Biochemist: The target is a putative pre-16S rRNA nuclease from Actinomycetes: MILNNILSIDFGERYLGIAVRTEKTSIPIPINVVDSKNDEPISVVKKYVNEYQIQLIVIGYPIGLNNSKNRMTNLVDQFINELDTLNLEVHKIDERLSSKLFNNNKSDRIDDLSALEILESYLSQNE

The starting binder is an antibody Fv: VH: QVQLVQSGAEVKKPGASVKVSCKAFGYTFTSLYIHWVRQAPGQGLEWVGWINPDTGATNYAQKFQGRVTMTRDTSISTAYMELSRLRSDDTAVYYCARRRDKRMAFAIWGQGTMVTVSS VL: DIQMTQSPSSVSASVGDRVTIACRASESIGKFLNWYQQRPGKAPQLLIYAASNLDSGVPSRFSGSGSGTDFTLTINSLQPEDFATYYCQQSLLGTFTFGGGTKLEIK

This is the structural model for those sequences.
């Protein structure tokens, strides 16, 4: 049973992957890769939040070994601050698991598939 | 056992400020948002806002913008709500609450803090 | 913001009665509607989430139904401990609007 509408994000400095699982979609699906050269990532996320009536955002959180923060972690933290203004709770998912799953694939693999894996990881642990 | 424990009742004069605390027990304080809800005597429930205890980010109901400040101290697992420029119609019980898990429902509530504003 | 309207504002009933409380949203909220019980002097307690799902430990005499804009809470075979105030709450938008409440009193 689907109890909430979720949007997941694979954050990147240039490319941002988006996936959703909602009552409307019934299953998790990848929906977009945002190129920050062409679109403002927060504006695209806000559009999907309204379109899919999203209640919860899940975002991949890149943290280094020994739980230390790095440059990428700091950029994701800044983006989370933007997301918090959307009136939605934002949950972090440890990307170390997601990174393992993509190590065997091409580097240009679709970021929305990475967002889908983040979403599926959240769902397996929370539903 | 998961529990939210709030500070005691307060009596204030109009124009003053009040700061209510909410201490979390039995879970990782930074893992879930703390919401604040108030209830004037004999009236219904009114959502005030939330704080993300991990980042300190906040979101306030429009009615309270400019008068409410929510903060937290992660070292003692405590959230705070401060309301300034108090008026008599701010007299209410103030609750902190959180959801149980991934559900968007407030399953865990503090016991409430009565704030009385009397002229 | 989404306005939540509860009816009736109060109801008198006897132990053993069946009581139905209505909640209407000003725009569609799907099934994202919660119900709370509040006894005098106590914090609210979650009864039902997502329109129809009972929270852990809630007696089966409580049930919820509806989607979109119209929702109901039903209490079958009212017990003495059920005399309380009941609130609906929309959980679709992050403003978490509550209904005005329905006070259930002993007849």

What is the site like?

Structural biologist: It includes the target's N-terminus, loop residues such as E23 and Q55, a helix bearing I80 and D84, and a strand spanning E89 to K92. Binder residues are marked heavy or light and numbered sequentially along each chain. All structures and outcomes here come from computed predictions, not measurements.

Biochemist: What does heavy T55R, in CDR-H2, do?

Structural biologist: It is predicted to strengthen binding greatly. The starting antibody cannot be placed reliably, whereas heavy R55 lies against target I80, forms a salt bridge with D84 and hydrogen-bonds to the V90 backbone. Arginine's reach and charge probably let it span helix and strand. The mutation is kept.

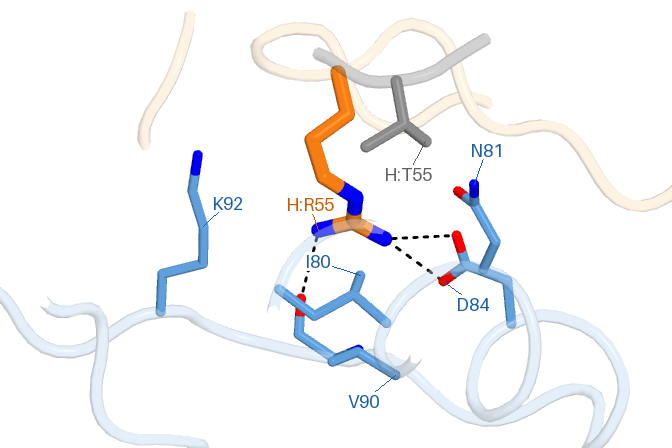
Heavy T55R near target I80, D84 and V90, with the old side chain gray, the new one orange and target residues blue. Here and below, any dashes link polar atoms that lie close in one sampled model; the text goes by what most predictions agree on, which may be fewer bonds.

Biochemist: And adding light K31S, in CDR-L1?

Structural biologist: That scores above the best design so far and carries forward. Lysine has no stable partner, but serine makes two hydrogen bonds to target E23, one through its backbone. Light F32 also gains contact with target E23, and light L92 with target Q55, suggesting a closer fit.

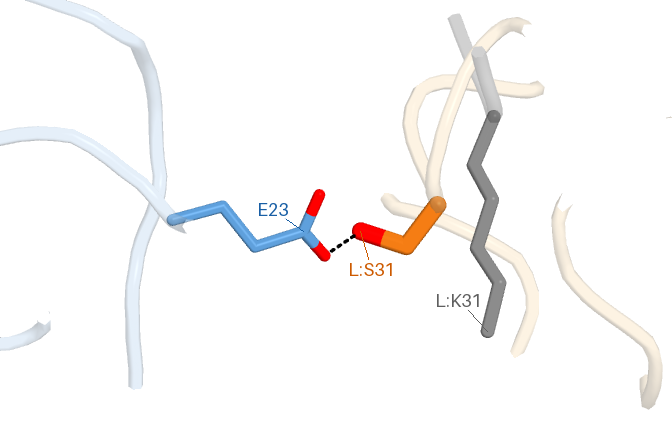
Light K31S beside target E23.

Biochemist: What about heavy Y33H, heavy N59S and light S91L together?

Structural biologist: This variant scores far below the best design so far. In CDR-H1, heavy Y33 contacts target E89 and H91 and hydrogen-bonds to the V90 backbone; histidine retains only E89. The other two positions keep their contacts. Heavy M104 leaves target Q55, while light L93 meets target Q53. This variant alone cannot apportion the blame.

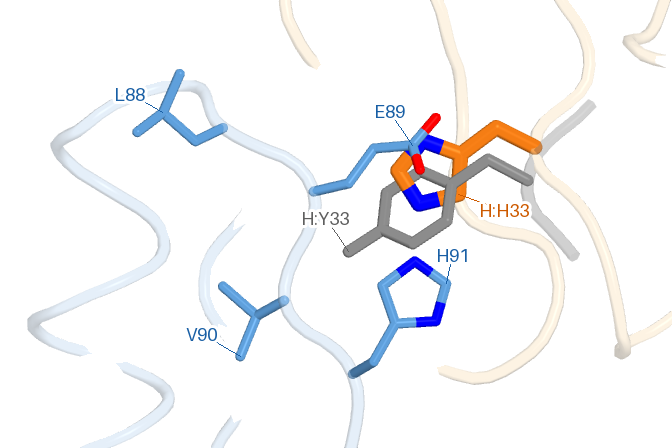
Heavy Y33H with target E89, V90 and H91.

Biochemist: How does light F32L fare?

Structural biologist: It is predicted to weaken binding. The CDR-L1 ring rests against target N4, N5, E23 and Q55, while leucine reaches only Q55, which light L92 no longer touches. A broad aromatic face seems to cover this patch better.

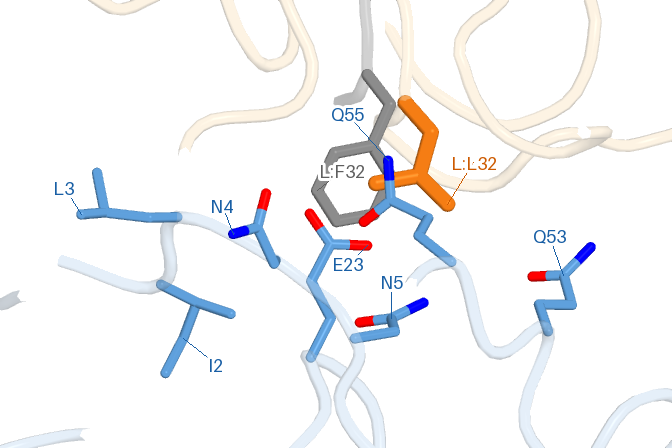
Light F32L among target N4, N5, E23 and Q55.

Biochemist: And heavy Y33H by itself?

Structural biologist: It is predicted to impair binding, though less than the triple mutation. Contact with target H91 and the bond to V90 disappear again, probably because histidine is shorter. A new hydrogen bond from heavy R99 to target H91 does not make up the difference.

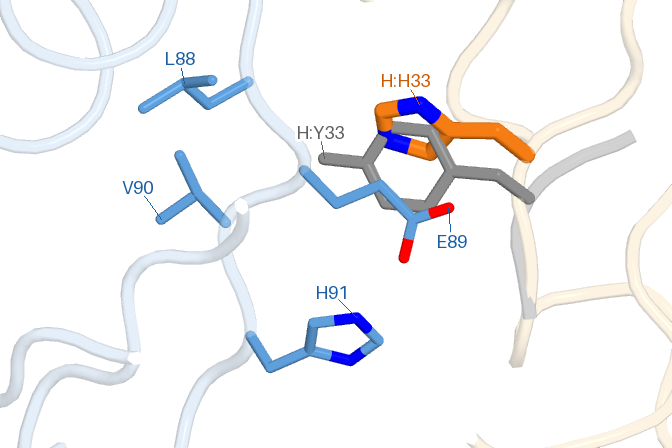
Heavy Y33H beside target L88 through H91.

Biochemist: What happens with heavy Y33A?

Structural biologist: Predicted binding diminishes sharply. Alanine still touches target E89 and adds a backbone hydrogen bond to it, but gives up H91 and V90. A methyl group apparently covers too little of the strand.

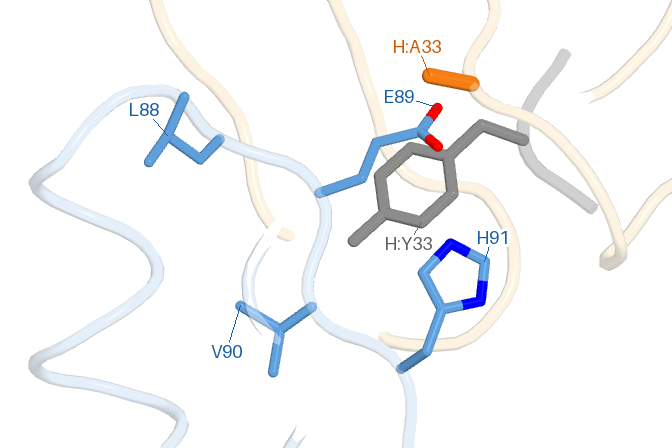
Heavy Y33A near target E89, V90 and H91.

Biochemist: What of light Y49A, in the framework?

Structural biologist: It scores about level with the best design so far and is not adopted. Tyrosine leans on target L3 and alanine has no lasting contact, so that interaction looks dispensable. Heavy R99 also gains its bond to target H91.

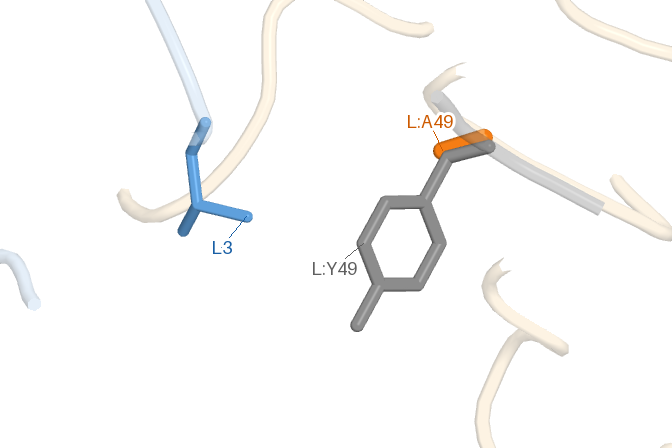
Light Y49A beside target L3.

Biochemist: Suppose heavy R55G, heavy D101G and light S31T are combined?

Structural biologist: They are predicted to weaken binding greatly. Heavy G55 loses all of arginine's contacts with target I80, D84 and V90. Heavy position 101 has no stable partner either way, and light T31 preserves the bonds to target E23. Losing arginine is the likeliest cause, though it is not isolated here.

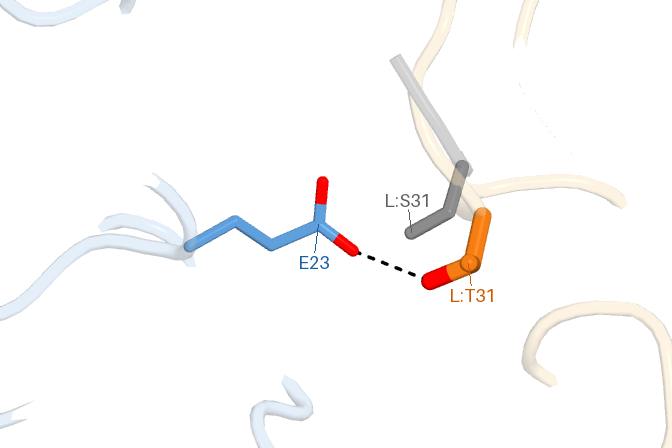
Light S31T next to target E23.

Biochemist: And heavy Y33F?

Structural biologist: It scores far below the best design so far. Phenylalanine keeps target E89 but loses H91 and the V90 bond, suggesting that tyrosine's hydroxyl matters. The salt bridge from heavy D54 to target K92 also goes, as does heavy M104's contact with target Q55.

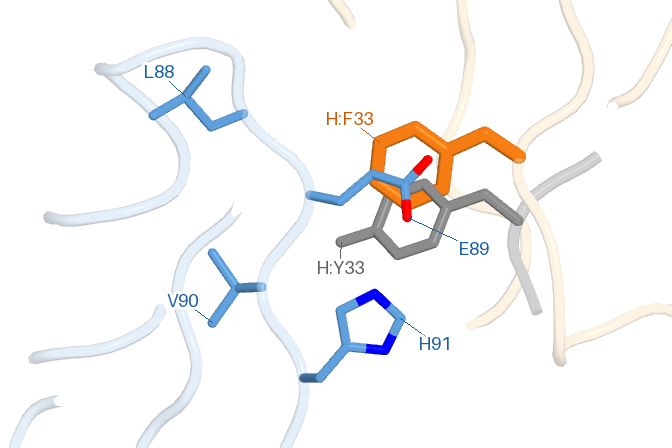
Heavy Y33F with target E89, V90 and H91.

Biochemist: What does heavy R103S do in CDR-H3?

Structural biologist: It is predicted to boost binding and is kept. Arginine rests on target L3, whereas serine only grazes L3 and N4. However, heavy K102 takes over target L3, and heavy R99 gains contact with target E89 and a hydrogen bond to H91. Removing bulk may let these neighbors settle.

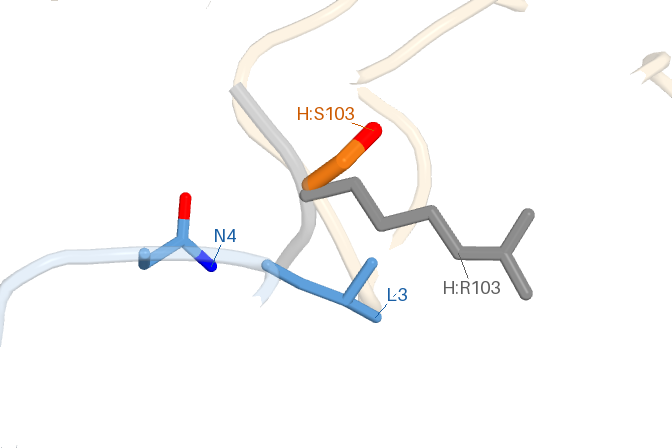
Heavy R103S near target L3 and N4.

Biochemist: How about heavy R55S?

Structural biologist: Predicted binding is severely impaired. Serine merely brushes target N81 and D84, losing the I80 contact and the D84 salt bridge, and heavy R99 loses its bond to target H91. This supports a need for length and positive charge here.

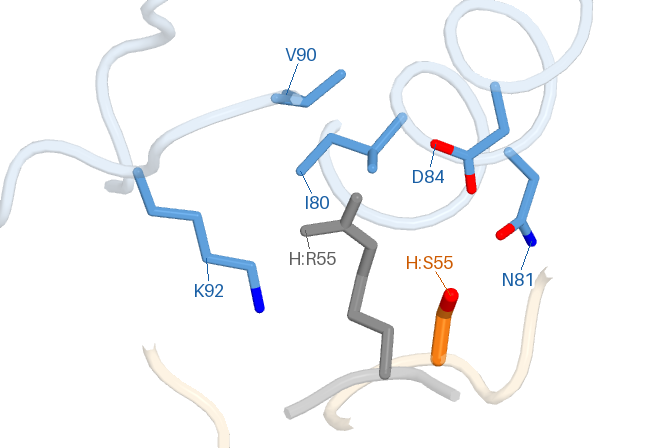
Heavy R55S with target I80, N81 and D84.

Biochemist: And nearby heavy A57S?

Structural biologist: Predicted binding is essentially unchanged, so alanine stays. Packing against target D84 becomes a hydrogen bond, which may only repay the cost of displacing water.

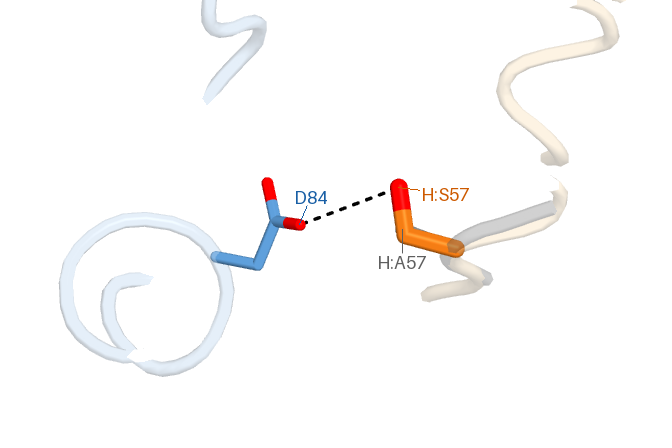
Heavy A57S beside target D84.

Biochemist: What comes of heavy Y33E?

Structural biologist: It is predicted to diminish binding greatly. Tyrosine engages target E89 and the V90 backbone, but with glutamate the antibody has no dependable placement. Repulsion from E89 could compound the loss of the ring, though no contacts are available to confirm that.

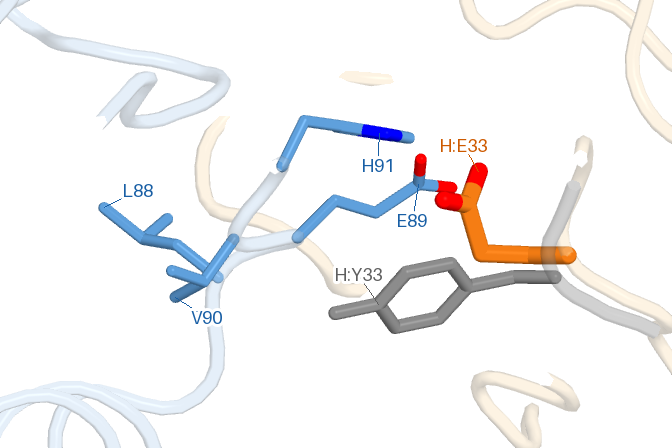
Heavy Y33E laid onto the earlier design's pose, near target E89 and V90.

Biochemist: What about heavy K102D with light S31Y and light F96Y?

Structural biologist: Together they are predicted to improve binding, and all three carry forward. Heavy D102 keeps lysine's contact with target L3 and backbone bond to N4. Light Y31 trades serine's bonds to target E23 for packing against M1, I2 and E23, plus a hydrogen bond to the I2 backbone. Light Y96, in CDR-L3, just reaches target E89, while light F32 loses target N4. Wider coverage of the N-terminus may help, but no single mutation can be credited.

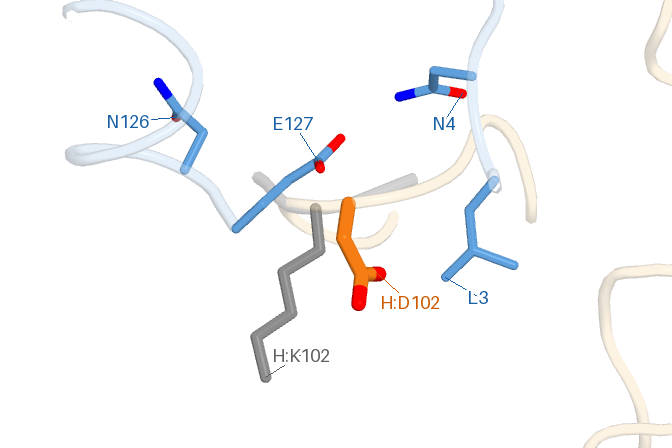
Heavy K102D with target L3, N4, N126 and E127.

Biochemist: And heavy W50Q, in CDR-H2?

Structural biologist: It roughly ties with the best design so far, and tryptophan stays. The ring covers target N87 and L88, while glutamine scarcely meets L88, and heavy D54 loses its salt bridge. New hydrogen bonds may compensate: heavy N52 to target V90, and heavy N59 to target D84 and N87.

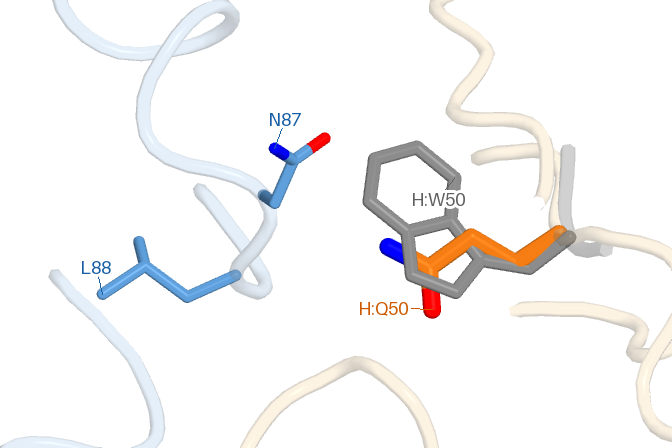
Heavy W50Q beside target N87 and L88.

Biochemist: How do heavy Y33Q, R55H and R99T fare together?

Structural biologist: They score far below the best design so far, with no trustworthy pose. They replace heavy Y33 on the strand, heavy R55 on the helix, and heavy R99, which now forms a salt bridge with target E89 and a hydrogen bond to Y122. Their separate costs cannot be resolved.

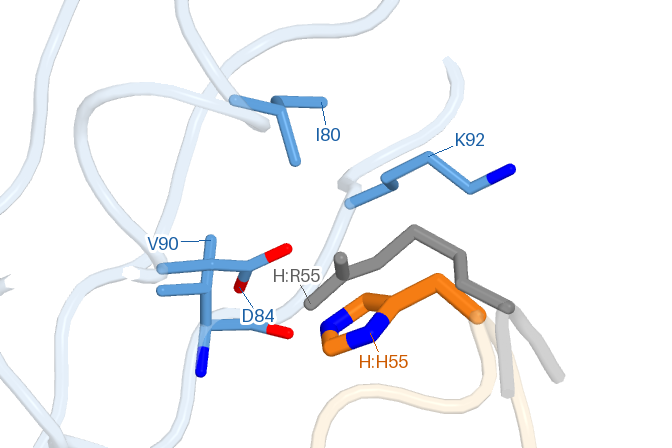
Heavy R55H overlaid on the earlier design's pose, near target I80, D84 and V90.

Biochemist: And heavy Y33K?

Structural biologist: Predicted binding weakens drastically. Tyrosine's contacts with target E89, V90 and H91 give way to an uncertain placement. Since both charges fare badly, this position probably depends on tyrosine's shape and hydroxyl more than on charge pairing.

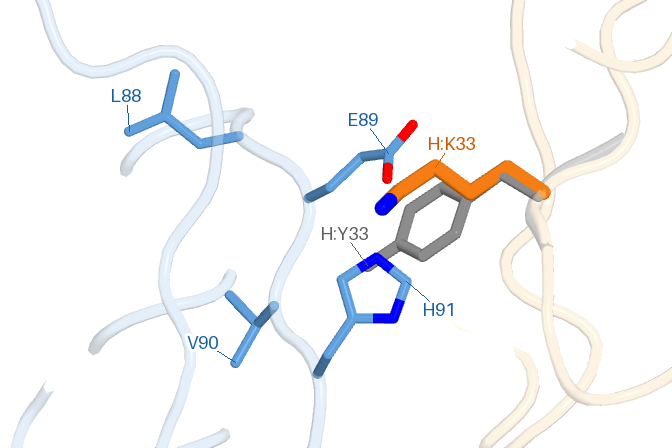
Heavy Y33K placed on the earlier design's pose, near target E89, V90 and H91.

Biochemist: Which design is best overall?

Structural biologist: The one with heavy T55R, K102D and R103S plus light K31Y and F96Y. It scores far above the start and has a confidently predicted interface: VH: QVQLVQSGAEVKKPGASVKVSCKAFGYTFTSLYIHWVRQAPGQGLEWVGWINPDRGATNYAQKFQGRVTMTRDTSISTAYMELSRLRSDDTAVYYCARRRDDSMAFAIWGQGTMVTVSS VL: DIQMTQSPSSVSASVGDRVTIACRASESIGYFLNWYQQRPGKAPQLLIYAASNLDSGVPSRFSGSGSGTDFTLTINSLQPEDFATYYCQQSLLGTYTFGGGTKLEIK

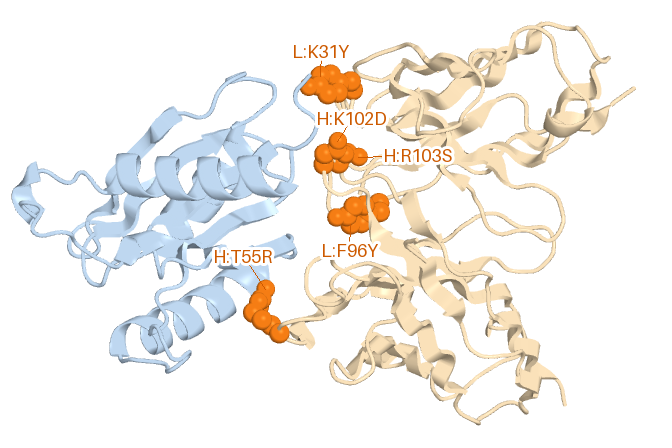
The final complex, with the target pale blue, the binder pale orange and side chains differing from the start as orange spheres.

Biochemist: So what does this target want from a binder?

Structural biologist: The predictions favor two anchors: a tyrosine at heavy 33, offering a ring and hydroxyl to the target's E89 to H91 strand, and a long, positive arginine at heavy 55 for target I80 and D84. They also prefer aromatic light F32 against target N5, E23 and Q55, and small serine over arginine at heavy 103. At light 31, serine beats lysine, and tyrosine is favored as part of a combination.

Heavy R99 and M104 add modelled contacts around target E89, though neither is varied alone. Light 49 and heavy 50 and 57 tolerate the substitutions tried. Above all, the predictions argue against replacing heavy Y33, even with another aromatic, shortening heavy R55, or removing the ring of light F32.